The starting design is a 69-residue minibinder that lays two helices against 2-oxo-4-hydroxy-4-carboxy-5-ureidoimidazoline decarboxylase from Alphaproteobacteria.

Target sequence: MKIETINNLSVVNFINTFKNIFEKTEFIAVLSEKKRPFNNKKNLIDTFMFQFDNFKHEEKINIIKNHPDLGNKLKINNNLTEMSKKEQKNAGLDNCTEEEYLLFSKMNNEFKLKFDIPFIFAVKGANKTEIINEFKRRSNNDDKKKEFEESMRQVKKIAFFRLDEIIDE

Starting design: SLRDDNSPEGRKRRRELYNDIRQARGWYEKERRRYRSYVAEGMAKSVVEHAKELMGALIEIMQDTAAKL

Folding the sequences together gives this model.
């Protein structure tokens, strides 16, 4: 979608297009809509990132907690947003062995127990092995503050990939 | 006035505005349920306030959209 087209969407159509850029955080699309017109793709992306950056700590934690677990067998085809479903399918997470699903379930539960947030990783361009390795590397991090900062970077990277896919030059 | 425009273009425009209002109302109702859950769970004040602010913004969107009819 070209920037000119985005600038001319109705308010409701803009929000509908961008409501899940930050997982289930529709308010960022509402706030960003008020900044139209956008000069270019970079300006739009920077506007979305600015809204997220200005949220308070507890609000950022809530956004992080909105993200679905990776490799959850029961949810991949049914309860994800369309963006999350596509991302996990492209990484092969809809086609795991039973042993792989059990591993993801264990890793997700242990990560949440340790850090009180879900594991967040922008999976575009990654395969299952790379995802598992990143999971293990970050599960071994003993600094909860550093993990929170990494989770915020991953949230923004997911949002960037989603915006980049929607917006043409 | 758009209310009096019975051309195909006028009717299409009215349908689009009604559909926008309906969609924004759906988002409002979803956010109201989320707000009530946040209050019941004792979520941080800033999280509860965000839900209220989004509810207010969605009401404003419905009102502004209806004003175009």
């Amino acid at each position: 979608m070209k920037i000119e087209t985005i600038n001319n969407l109705s308010v409701v159509n803009f929000i509908n297009t961008f409501k899940n850029i930050f997982e289930k955080t529709e308010f960022i699309a509402v706030l960003s809509e008020k900044k139209r017109p956008f000069n270019n793709k970079k300006n739009l992306i920077d506007t979305f990132m600015f809204q997220f950056d200005n949220f308070k700590h507890e609000e950022k934690i809530n956004i992080i907690k909105n993200h679905p677990d990776l490799g959850n067998k029961l949810k991949i085809n049914n309860n994800l947003t369309e963006m999350s479903k596509k991302e996990q399918k492209n990484a092969g997470l809809d086609n795991c062995t039973e042993e792989e699903y059990l591993l993801f379930s264990k890793m997700n539960n242990e990560f949440k127990l340790k850090f009180d947030i879900p594991f967040i990783f922008a999976v575009k361009g990654a395969n299952k092995t790379e995802i598992i390795n990143e999971f293990k590397r970050r599960s071994n991090n003993d600094d909860k503050k550093k993990e929170f900062e990494e989770s915020m970077r991953q949230v923004k990277k997911i949002a960037f990939f989603r915006l980049d896919e929607i917006i043409d030059e | 006035s758009l209310r009096d425009d019975n051309s195909p273009e006028g009717r299409k425009r009215r349908r689009e505005l009604y559909n926008d209002i309906r969609q924004a109302r759906g988002w409002y109702e979803k956010e109201r349920r989320r707000y009530r859950s946040y209050v019941a769970e004792g979520m941080a004040k800033s999280v509860v306030e965000h839900a209220k602010e989004l509810m207010g913004a969605l009401i404003e969107i419905m009102q502004d959209t209806a004003a175009k009819l």

On the binder's first helix, Trp27 rests on the target's Val12, Ile15 and Asn16, while Lys30 and Arg34 form salt bridges with target Glu26. On its second helix, His50, Glu53 and Leu54 gather around the target's Phe27. All structures here are computed, and every change in binding is a prediction rather than a measurement. Each design is compared with the parent sequence, the best found up to that point.

What does W27F do in the first helix? It is expected to hurt badly. The smaller ring keeps target Ile15 and Asn16 and reaches Lys19, but leaves Val12, so reduced hydrophobic cover may be the cost. The salt bridge from binder Glu60 to target Lys34 also disappears.

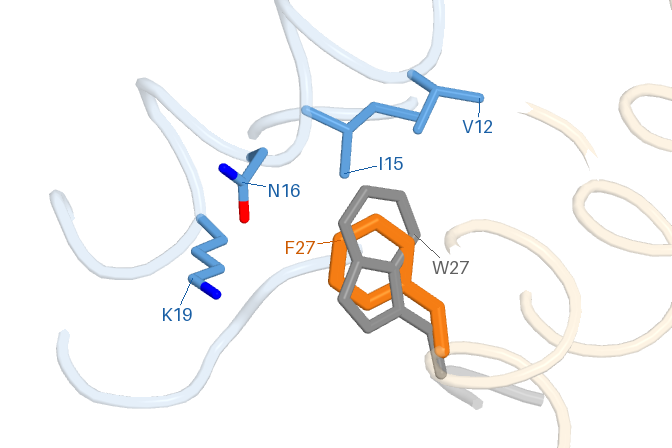
W27F beside target Val12, Ile15, Asn16 and Lys19, with the old side chain gray, the new one orange and target residues blue. Only one of the repeated predictions is pictured each time, with dashes for its possible hydrogen bonds; the text follows the consensus of the predictions, so the two can differ.

How does L54T fare in the second helix? This mutation is expected to hurt considerably. Threonine still touches target Phe27 and Val30, but is shorter and more polar than leucine, probably a poorer match for them. Other contacts rearrange: binder Gln23 gains a hydrogen bond to target Asn16, while binder Arg34 loses its salt bridge and Tyr38 its hydrogen bond to target Asn62.

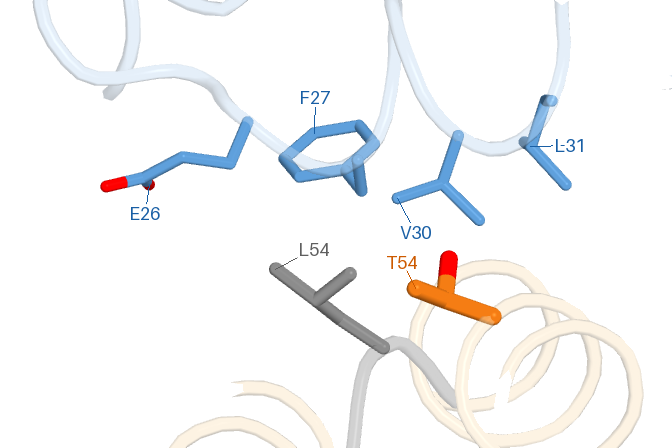
L54T with target Glu26, Phe27, Val30 and Leu31.

What about K30E/L54T? A large loss of binding is expected. Binder Glu30 puts a negative charge beside target Glu26 in place of a salt bridge, and Thr54 touches target Phe27 but not Val30. Since L54T does poorly alone, the charge reversal need not be responsible.

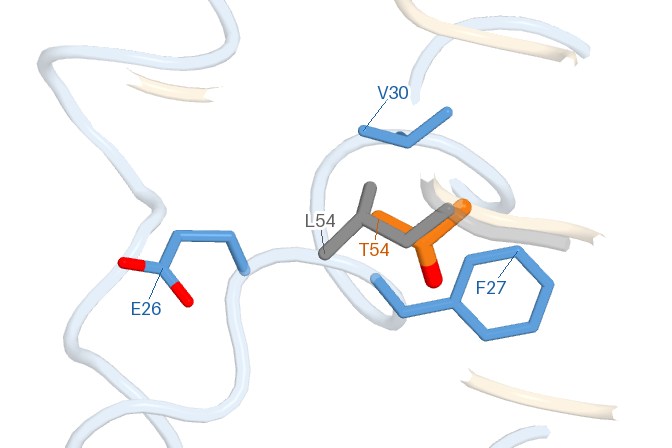
L54T with target Glu26, Phe27 and Val30.

Does Q23L change anything? It is expected to make little difference. Leucine lies against target Val12 as glutamine did, suggesting that this first-helix contact gains little from a more hydrophobic side chain. The binder's Glu60 bridge vanishes here too, so its loss alone seems harmless.

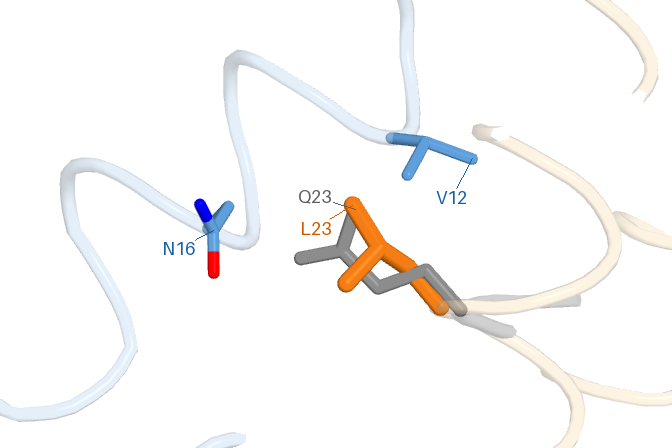
Q23L with target Val12 and Asn16.

What happens with Q23E/E53W? The pair is expected to hurt severely. Binder Glu23 stays on target Val12, and Trp53 extends its position's contact from target Phe27 to Val30 and Leu31. A charge beside valine or an oversized ring could be at fault, but the two are not tested separately.

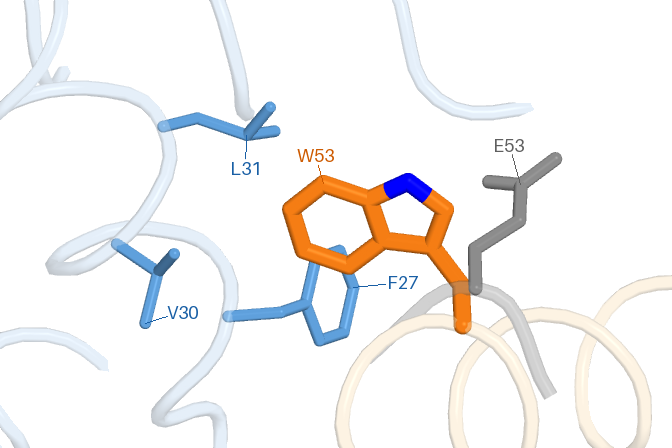
E53W with target Phe27, Val30 and Leu31.

How does D20Q/A57K compare? Predicted binding stays about level. Binder Gln20 keeps target Val12 but gives up aspartate's hydrogen bond to Ser10. On the second helix, Lys57 lies against target Phe27 and Val30, where alanine only grazed Val30. The mutations may offset each other, or neither may matter much.

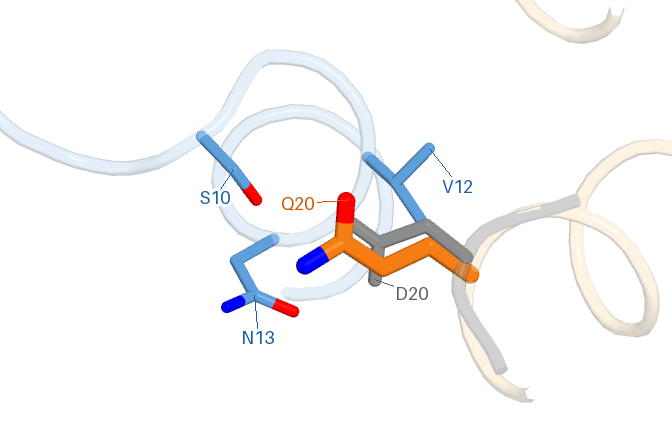
D20Q with target Ser10, Val12 and Asn13.

What does A44P do in the loop between the helices? It is expected neither to help nor to hurt. Proline sits against target Glu58 just as alanine did, and the loop apparently accepts its compact, rigid ring.

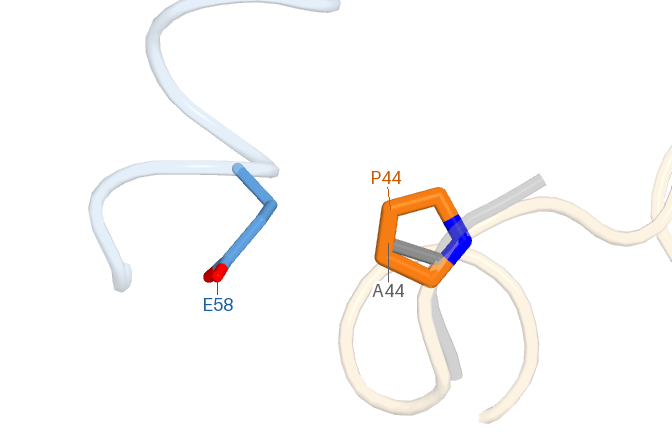
A44P with target Glu58.

And D20M? It is expected to hurt a great deal. Methionine touches target Ser10 and Val12 but loses the hydrogen bond to the serine. The Gln20 design also lacks that bond and holds level, though with A57K present, so the trouble may be a greasy side chain at a partly polar site.

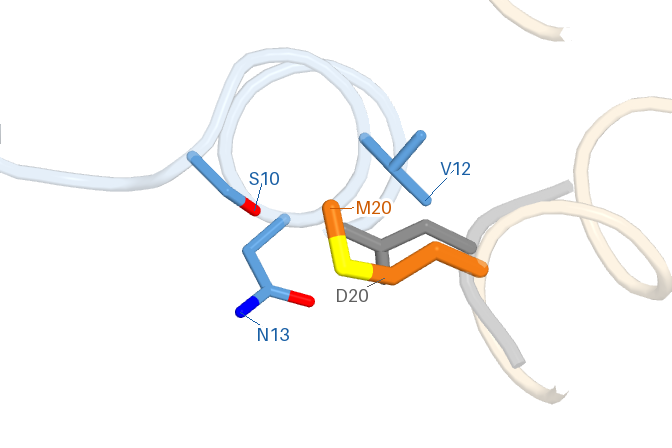
D20M with target Ser10, Val12 and Asn13.

What comes of I61F, further along the second helix? Binding is expected to suffer greatly. Isoleucine nestles against target Val11, whereas the phenylalanine design has no reliable predicted placement. The ring may be too bulky, though there are no dependable contacts to confirm this.

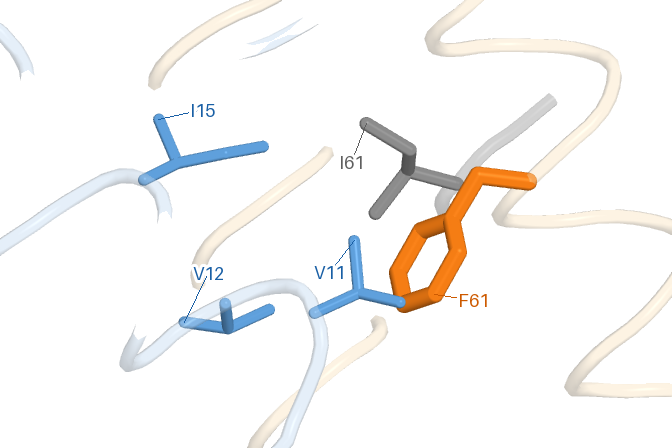
I61F with target Val11, Val12 and Ile15.

How does W27F/H50L fare? It is expected to help, and this design becomes the parent sequence. Binder Phe27 touches target Ile15 and Asn16. Leu50 keeps histidine's contacts with target Phe27, Phe55 and Glu59, minus the hydrogen bond to Glu59. Because W27F alone does badly, H50L accounts for the recovery, plausibly because leucine suits the two aromatic rings better than polar histidine. H50L is not tested with Trp27.

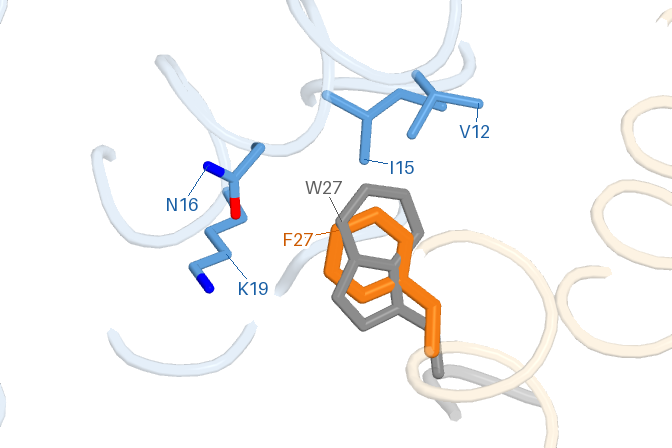
W27F with target Val12, Ile15, Asn16 and Lys19.

What does L54T do in this background? It is expected to hurt here as well. Threonine holds target Phe27 but lets go of Val30, again suggesting that this patch needs a longer nonpolar side chain.

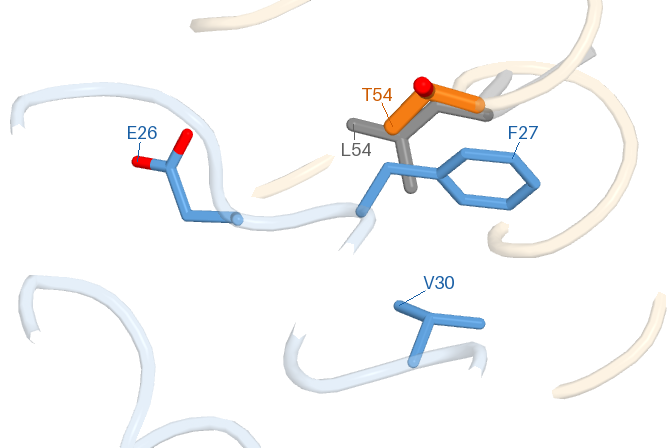
L54T with target Glu26, Phe27 and Val30.

What about L54M? This mutation is expected to help, and joins W27F/H50L in the parent sequence. Methionine retains target Phe27 and Val30 and also reaches Glu26, so its long, flexible chain probably fills the site better. Binder Phe27 now touches target Lys19, and binder Arg34 touches target Lys24, but both contacts also appear with threonine and cannot alone explain the gain.

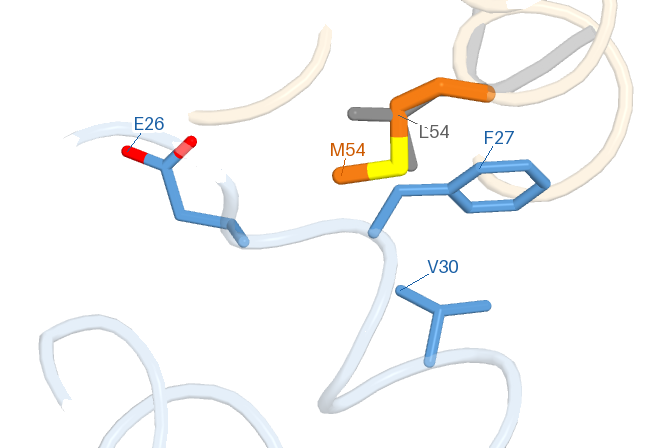
L54M with target Glu26, Phe27 and Val30.

Does S1N matter? Essentially no change in binding is expected. Neither serine nor asparagine at the binder's N-terminus makes lasting contact with the target.

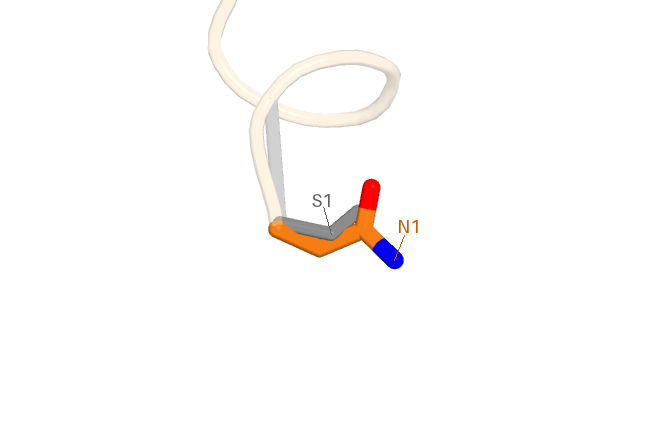
S1N, with no target residue near enough to draw.

What does K30E do by itself? It is expected to leave binding about the same, even though the salt bridge to target Glu26 gives way to neighbouring like charges. The contacts do not explain this tolerance, though binder Arg34 still pairs with Glu26 and may be enough. The parent sequence keeps Lys30.

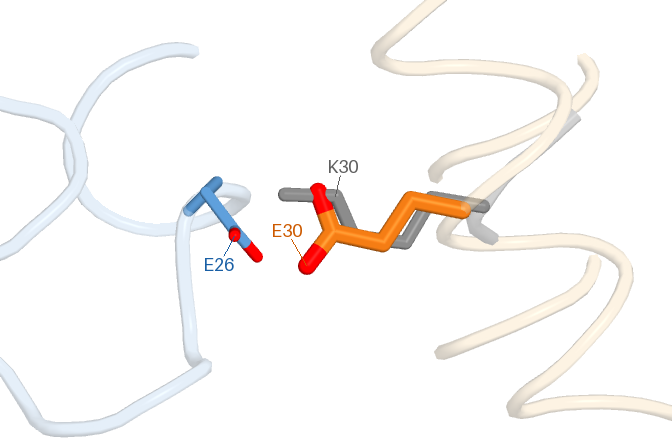
K30E with target Glu26.

How does the loop take A44V? The mutation is expected to hurt substantially. Valine still meets target Glu58, but binder Ser46 loses target Glu59, binder Arg34 stops resting on target Lys24, and binder Asp20 loses its hydrogen bond to target Ser10. Proline was tolerated in the earlier background, so valine's branched shape, rather than size alone, may shift the binder.

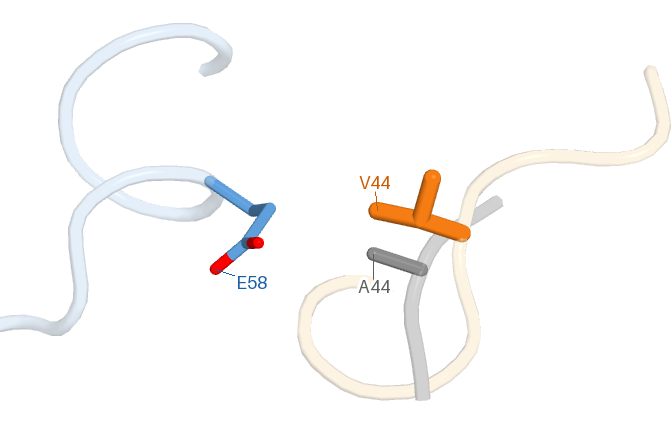
A44V with target Glu58.

What follows from Y38R/M54L? The combination is expected to hurt heavily. It removes the binder tyrosine that hydrogen-bonds to target Asn62 and the methionine that spans target Glu26, Phe27 and Val30, and the design cannot be placed with confidence. Leu54 sat well in an earlier parent sequence, which points to Y38R as the likelier cause of that uncertainty.

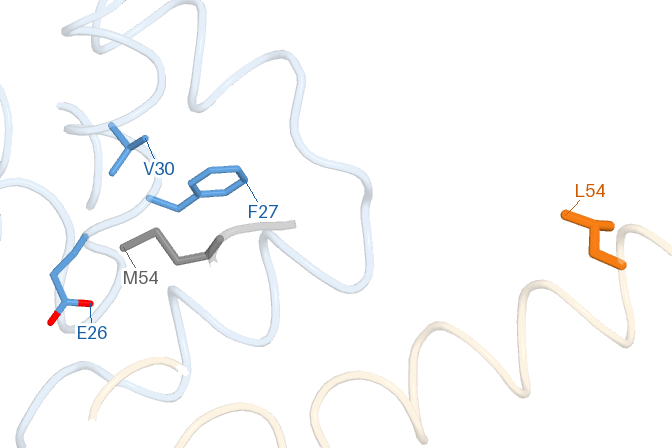
M54L, overlaid on the earlier design's pose, with target Glu26, Phe27 and Val30.

What is the effect of K30I/R34F? A steep drop in binding is expected, and the model finds no trustworthy arrangement. Nonpolar side chains can make neither the salt bridges to target Glu26 nor arginine's hydrogen bond to the backbone of target Lys24. Given the tolerance of K30E, binder Arg34 may matter more, but these mutations are not separated.

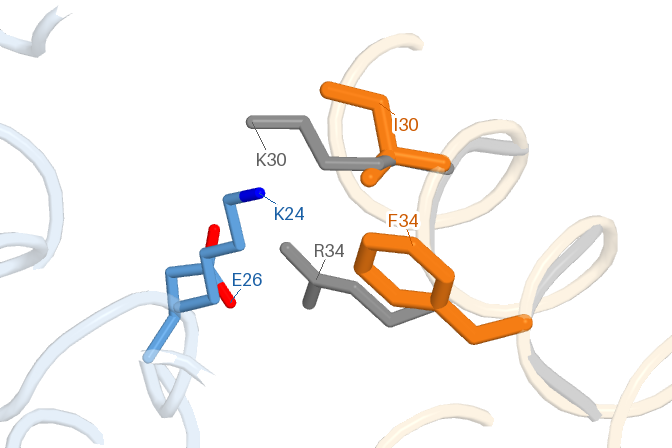
K30I/R34F, overlaid on the earlier design's pose, with target Lys24 and Glu26.

How does Y38N fare? It is expected to hurt sharply, and the binder's position becomes uncertain. Asparagine can form hydrogen bonds, but is probably too short to reach target Asn62 from the first helix. Along with the arginine design, this suggests that tyrosine's reach and shape both count.

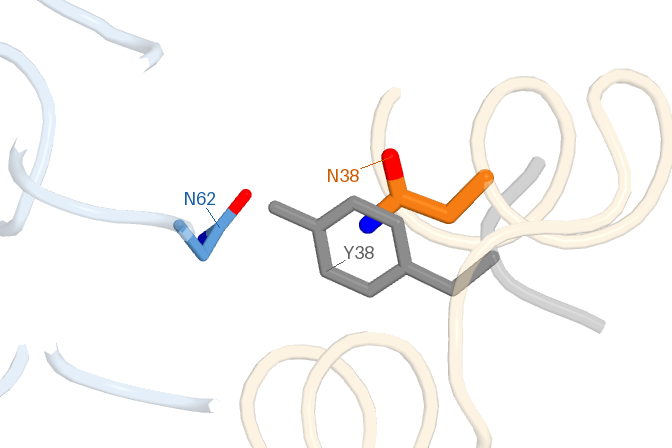
Y38N with target Asn62.

The best design overall carries W27F/H50L/L54M. Its interface is confidently modelled, and it is expected to bind far better than the starting design.

Final design: SLRDDNSPEGRKRRRELYNDIRQARGFYEKERRRYRSYVAEGMAKSVVELAKEMMGALIEIMQDTAAKL

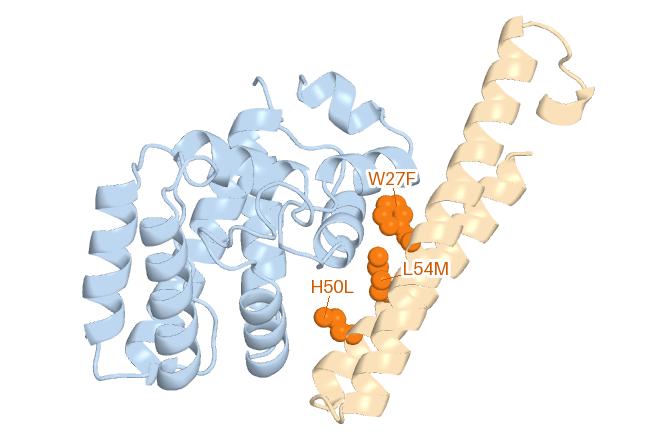
The whole final complex, with the target pale blue, the binder pale orange and the side chains that differ from the start as orange spheres.

The predictions favor a binder that covers the target's Phe27, Val30 and Phe55 with nonpolar side chains, leucine at binder position 50 and methionine at 54. Around that core, they favor keeping binder Tyr38 for target Asn62, Arg34 for target Glu26 and Lys24, Ile61 for target Val11, and a polar residue at 20 near target Ser10. An aromatic ring at binder position 27 covers target Ile15 and Asn16, with phenylalanine favored only in the company of Leu50.

Binder positions 1, 23 and 30 tolerate the single mutations tried, and position 44 accepts alanine or proline. The predictions argue against threonine at 54, methionine at 20, valine at 44, phenylalanine at 61 and asparagine at 38, and against the pairs Q23E/E53W and K30I/R34F. Added hydrophobicity is favored at the patch around target Phe27 when the side chain fits, while the surrounding polar contacts are generally better preserved.